Researcher: The surface this nanobody covers is mostly β-strand, with hydrophobic side chains bordered by charged residues and loops. It belongs to an RCK C-terminal domain-containing protein from a Clostridiales bacterium.

The target sequence is: MKNNKKAEEESESSGKIIIEVPVCADSQIDNKMLKDIKLPENCLVVSIKRGNKEIIPRGNVLIKSGDILILLVNEKEEALMKERLLNMTGKPII

The starting nanobody is: QVKLQQSGGGLVQPGGSLRLSCAASESLSNIDAMGWYRQAPGNQRELVATITSSGSTKYADSVKGRFTISRDNAKNTVYLQMNNLEPGDTAVYYCNLLVMVPGGDADRYWGQGTQVTVSS

Modeller: All structures and binding effects here are computed predictions, with no laboratory measurement behind them. Numbering runs sequentially along each chain, without an antibody scheme. Each trial changes the incumbent, the best design so far, and is compared with it.

Researcher: The binder's Ala33, in CDR1, rests against target Leu72. Would Ala33Pro bind less well than the incumbent?

Modeller: Yes, it is predicted to bind far less well. No reliable pose emerges, so the reason is an inference: proline restricts the backbone and removes its amide hydrogen, which may distort this part of the binder.

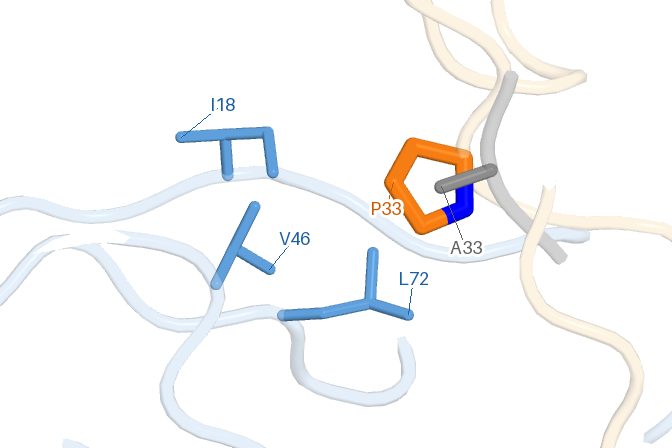
Ala33Pro near target Ile18, Val46 and Leu72, with the old side chain gray, the new one orange and target residues blue, as in all close-ups. The close-ups each come from a single predicted structure, whose polar contacts are dashed; some don't hold up in repeat predictions, and the text doesn't count them.

Researcher: In CDR2, Ser54 touches target Gly15 and hydrogen-bonds to the backbone of target Lys16 through both its backbone and its hydroxyl. Is Ser54Tyr worth synthesizing for tighter binding?

Modeller: No, it is expected to bind worse. Its placement is uncertain, but tyrosine's hydroxyl probably lies too far out to replace serine's.

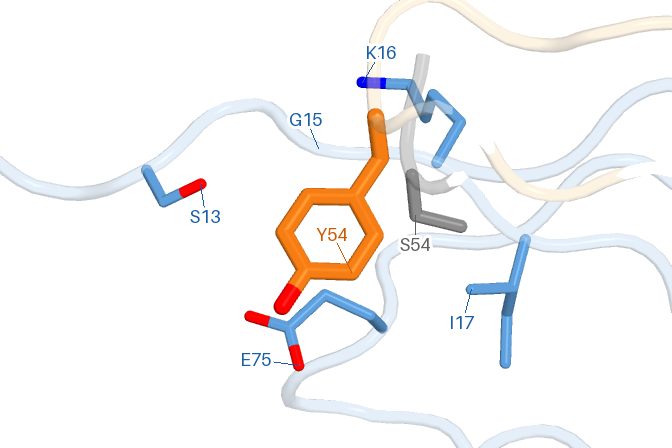
Ser54Tyr with target Gly15, Lys16, Ile17 and Glu75.

Researcher: Is Ser54His, at that same contact with target Gly15 and Lys16, tolerated without loss of affinity?

Modeller: No, predicted affinity falls, again without a dependable pose. Both rings fare worse, suggesting that this close approach between backbones needs a small residue.

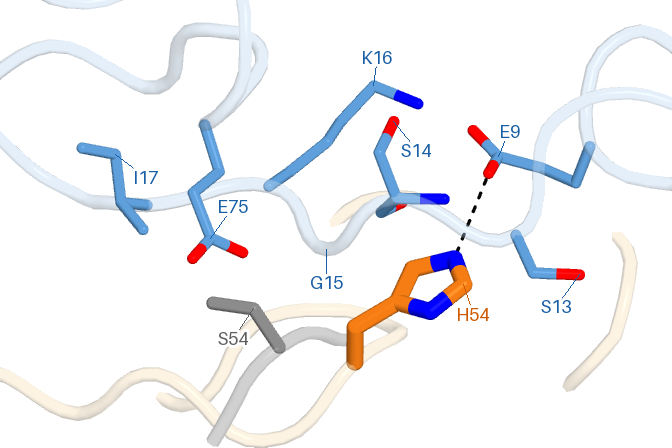
Ser54His with target Ser14, Gly15, Lys16 and Ile17.

Researcher: Leu98 in CDR3 lies against target Leu44. Would Leu98Phe weaken binding?

Modeller: Yes, according to the prediction. The new contacts cannot be assigned with confidence. Phenylalanine is also hydrophobic, but its rigid ring may fit less easily than a branched leucine.

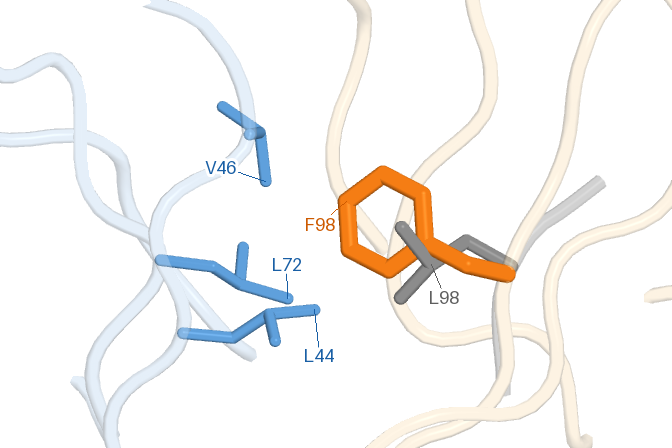
Leu98Phe with target Leu44, Val46 and Leu72.

Researcher: Ser53 in CDR2 hydrogen-bonds to the backbone of target Lys16. Is Ser53Trp worth making for a tighter binder?

Modeller: No, its computed binding is far worse. The complex has no trustworthy arrangement, though losing the hydroxyl and adding so much bulk could both contribute.

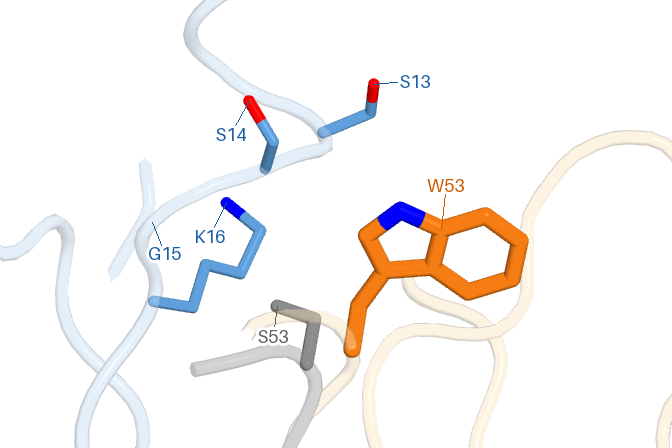
Ser53Trp with target Ser13, Ser14, Gly15 and Lys16.

Researcher: Its neighbour Thr52 also hydrogen-bonds to that backbone, and touches target Lys16, Ile17, Ile18 and Leu72. Does Thr52Gln preserve affinity?

Modeller: No, a large loss is predicted. The pose is unresolved, but a longer polar side chain plausibly suits this close, largely hydrophobic patch poorly.

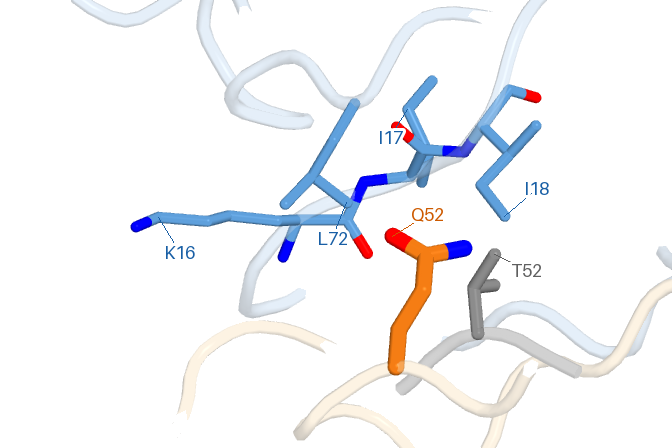
Thr52Gln with target Lys16, Ile17, Ile18 and Leu72.

Researcher: Gly104 in CDR3 only grazes target Cys43 and Leu44. Would Gly104Asn bind less well than the incumbent, which is still the starting design?

Modeller: No, it is predicted to bind far better, and becomes the incumbent. Asn104 rests on target Leu39 and hydrogen-bonds to the backbone of target Pro40 and Cys43. Its short amide seems to anchor CDR3 to a loop that glycine has no side chain to reach.

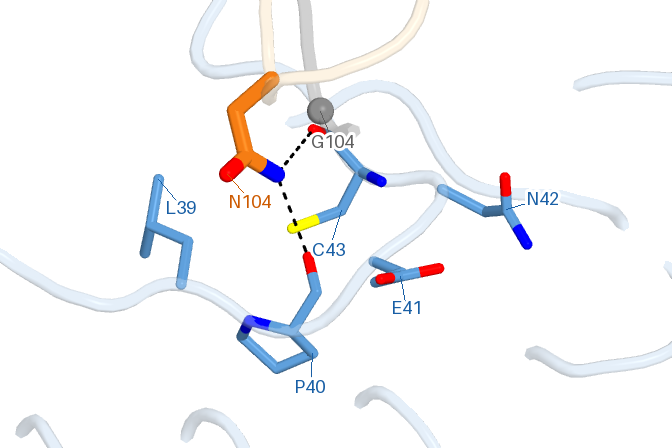
Gly104Asn with the target loop from Leu39 to Cys43.

Researcher: With the binder's Asn104 now engaging target Leu39, Pro40 and Cys43, is Asn104Arg worth synthesizing?

Modeller: No, modelled binding is far worse. Arginine keeps no stable contact with the target. It can donate hydrogen bonds, but is probably too long to put them where asparagine does.

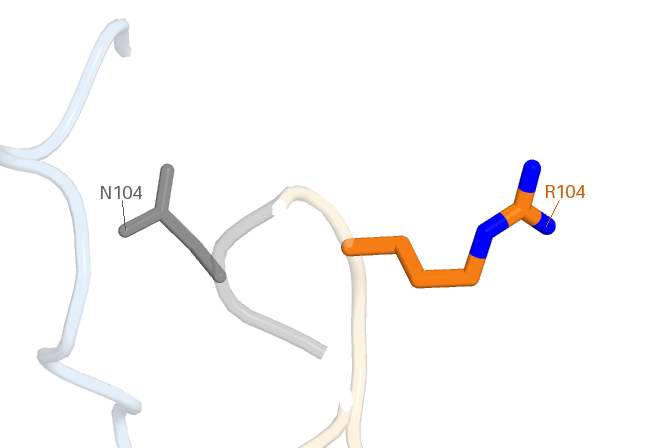
Asn104Arg, with the old binder laid onto the new pose and no target residue close enough to draw.

Researcher: Binder Thr52 still has its hydrogen bond to target Lys16 and its contacts around target Ile18 and Leu72. Is Thr52Ala tolerated?

Modeller: Yes, and predicted affinity even improves, so Ala52 joins Asn104 in the incumbent. Alanine still touches target Lys16, Ile17 and Ile18, but gives up Leu72 and the hydrogen bond. Binder Leu98 also shifts from target Leu44 to Val46. Taken with the glutamine result, this suggests that a compact fit matters more here than a polar group.

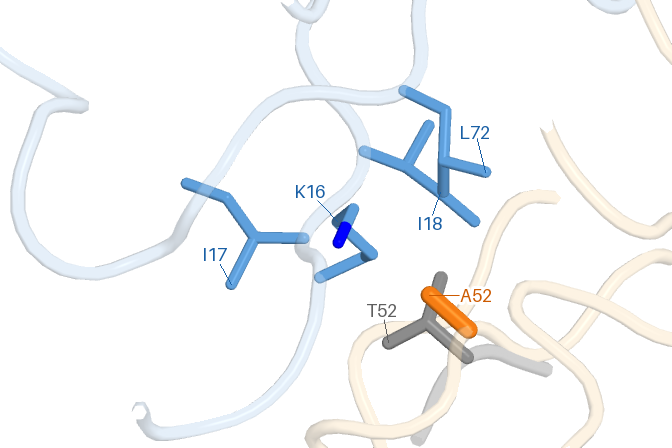
Thr52Ala with target Lys16, Ile17, Ile18 and Leu72.

Researcher: Would Ser53His, replacing a CDR2 serine bonded to the backbone of target Lys16, bind less well?

Modeller: Yes, weaker binding is expected. Histidine instead bonds to the backbone of target Ser13 and touches Ser13 and Ser14, while binder Lys58 comes near the similarly charged target Lys49. The new contacts apparently fail to repay the lost bond and possible repulsion.

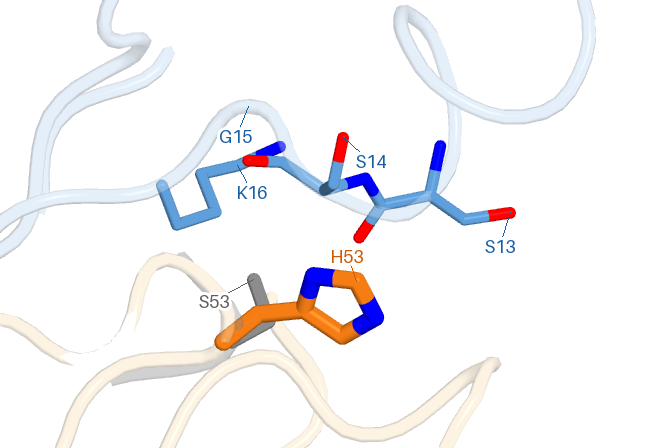
Ser53His with target Ser13, Ser14, Gly15 and Lys16.

Researcher: Arg108 in CDR3 hydrogen-bonds to the backbone of target Val46. Is Arg108Leu worth making to gain affinity?

Modeller: Probably not; predicted binding is about the same, and the incumbent stays. Leucine finds no lasting target contact. Elsewhere, binder Ala60 meets target Glu54, and binder Leu98 returns from target Val46 to Leu44. Either the arginine's bond contributes little or these adjustments offset its loss.

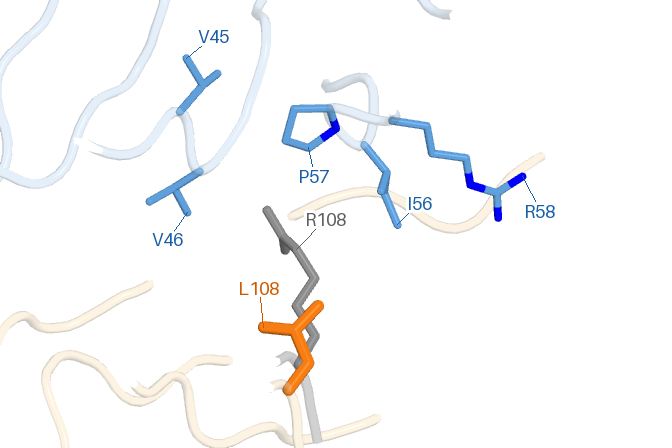
Arg108Leu with target Val45, Val46, Ile56 and Pro57.

Researcher: Back at binder Ser53 and its bond to target Lys16, is Ser53Gly tolerated without loss of affinity?

Modeller: No, computed affinity drops. Glycine only brushes target Lys16. Bulk alone therefore cannot explain the results at this position, and the serine's hydrogen bond probably matters in itself.

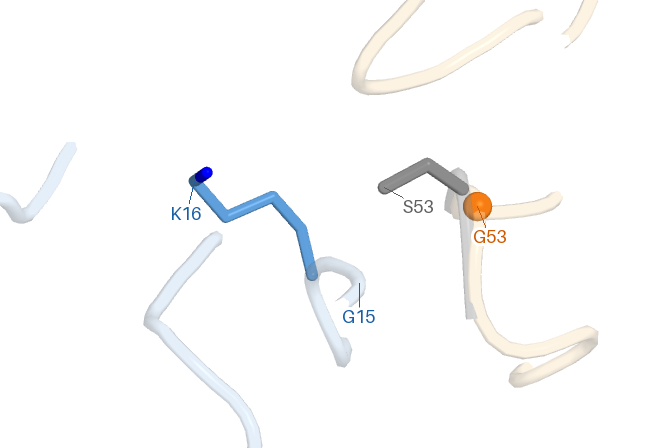
Ser53Gly with target Gly15 and Lys16.

Researcher: Asn104Gly restores the binder's original residue where asparagine meets target Leu39, Pro40 and Cys43. With Ala52 in the binder, would it bind less well?

Modeller: Yes, far less well in the prediction. Glycine again just skims target Cys43 and Leu44. Binder Arg108 gains a bond to the backbone of target Val45, but framework Glu46 and Leu47 lose their respective contacts with target Glu54 and Ser47. This supports the idea of asparagine as an anchor.

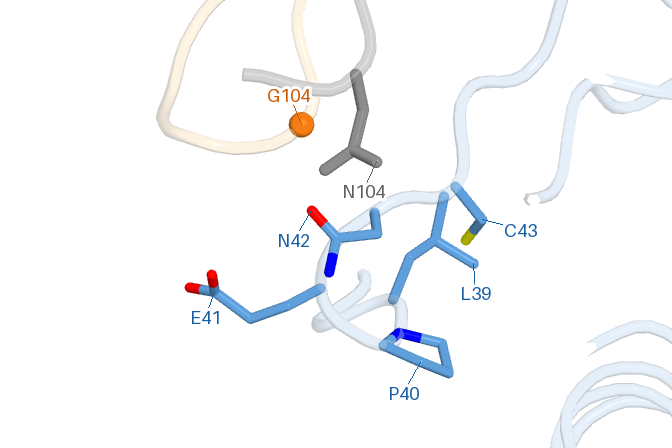
Asn104Gly with the target loop from Leu39 to Cys43.

Researcher: Thr50 in CDR2 sits against target Ile18. Is Thr50Phe a worthwhile candidate for tighter binding?

Modeller: No, it is predicted to bind worse. The ring keeps target Ile18 and reaches Val46, binder Leu98 moves from that valine to target Leu44, and the backbone of binder Gly103 bonds to target Glu41. However, framework Tyr37 and Glu46 lose touch with target Ile56 and Glu54, and binder Lys58 approaches target Lys49. The added bulk may disturb the wider interface more than it helps locally.

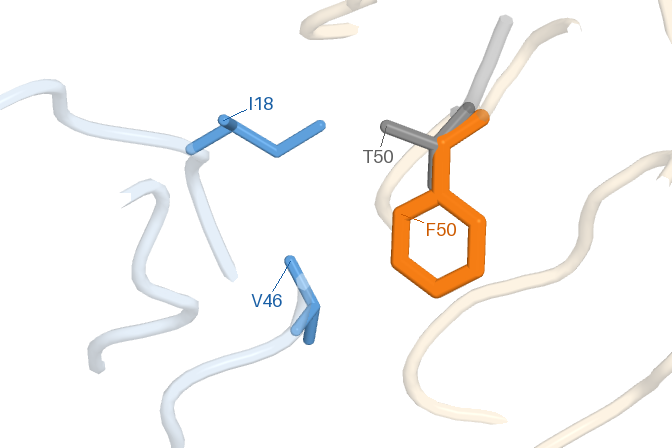
Thr50Phe with target Ile18 and Val46.

Researcher: Is Asn104Arg tolerated in the binder carrying Ala52, where asparagine holds the same target loop at Leu39, Pro40 and Cys43?

Modeller: No, modelled affinity falls sharply. Arginine again has no persistent partner, and binder Glu46 loses contact with target Glu54. The apparent mismatch in reach holds with either threonine or alanine at binder position 52.

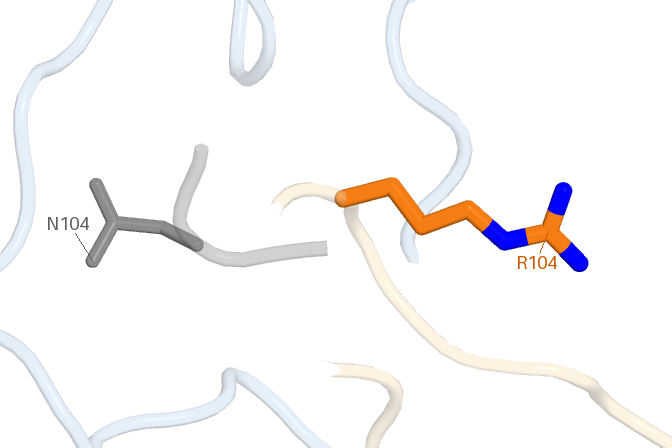
Asn104Arg in the Ala52 binder, with the old binder laid onto the new pose and no target residue near enough to draw.

Researcher: Lys58 in CDR2 lies against target Ile18, Glu20 and Ile70, forming a salt bridge with Glu20 in the incumbent. Would Lys58Tyr bind less well?

Modeller: No, it is predicted to bind better, and the change is kept. Tyrosine retains those neighbours without the salt bridge, and both touches and hydrogen-bonds to target Glu54. Its ring plausibly suits the isoleucines while its hydroxyl serves the acidic edge.

Elsewhere, binder Ala60 meets target Glu54, and binder Leu98 moves from target Val46 to Leu44. There are possible costs too: binder Tyr37 leaves target Ile56, and binder Lys64 comes near the positive charge of target Lys49.

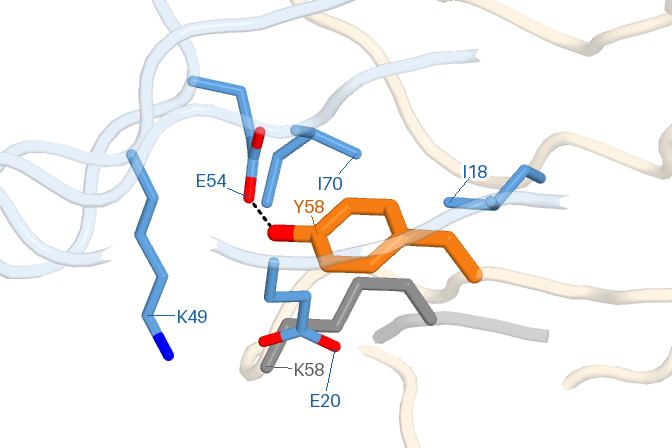
Lys58Tyr with target Ile18, Glu20, Lys49, Glu54 and Ile70.

Researcher: Which design comes out best overall?

Modeller: The one carrying Gly104Asn, Thr52Ala and Lys58Tyr. It is predicted to bind far better than the start, and its interface is modelled with confidence.

Its sequence is: QVKLQQSGGGLVQPGGSLRLSCAASESLSNIDAMGWYRQAPGNQRELVATIASSGSTYYADSVKGRFTISRDNAKNTVYLQMNNLEPGDTAVYYCNLLVMVPGNDADRYWGQGTQVTVSS

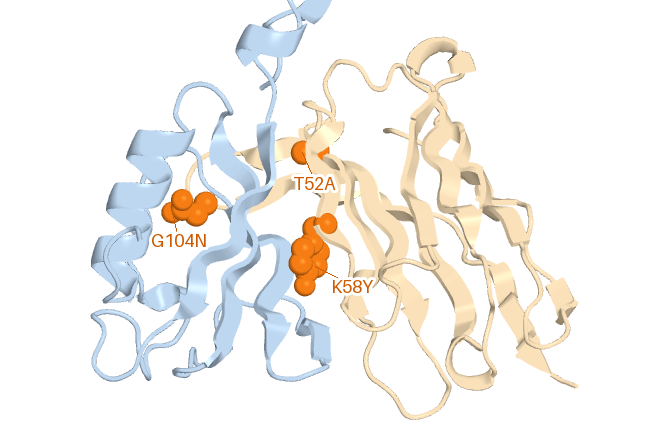
The whole final complex, with the target pale blue, the binder pale orange and the side chains that differ from the start as orange spheres.

Researcher: What does this target want from a binder?

Modeller: The predictions favor a short amide at binder position 104, where asparagine bonds to the target's loop backbone and gives the largest gain. Along the target strand from Lys16 to Ile18, they favor small CDR2 residues: alanine at 52 for a close fit, and serines at 53 and 54 for hydrogen bonds to the backbone. At binder position 58 they favor tyrosine, which spans hydrophobic and acidic neighbours.

Around these, binder Ala33, Leu98, Met100 and Ala106 cover the hydrophobic patch formed by target Leu44 and Leu72, while binder Asp32 and Asp61 pair with target Lys16 and Lys49. Of that group, only positions 33 and 98 are tested, so the value of the others is inferred from contacts.

In the binder, the predictions argue against proline at 33, glutamine at 52, glycine at 53 or 104, arginine at 104, and the aromatic rings tried at 50, 53, 54 and 98. They favor side chains sized to the gap, with polar groups just long enough to reach their partners.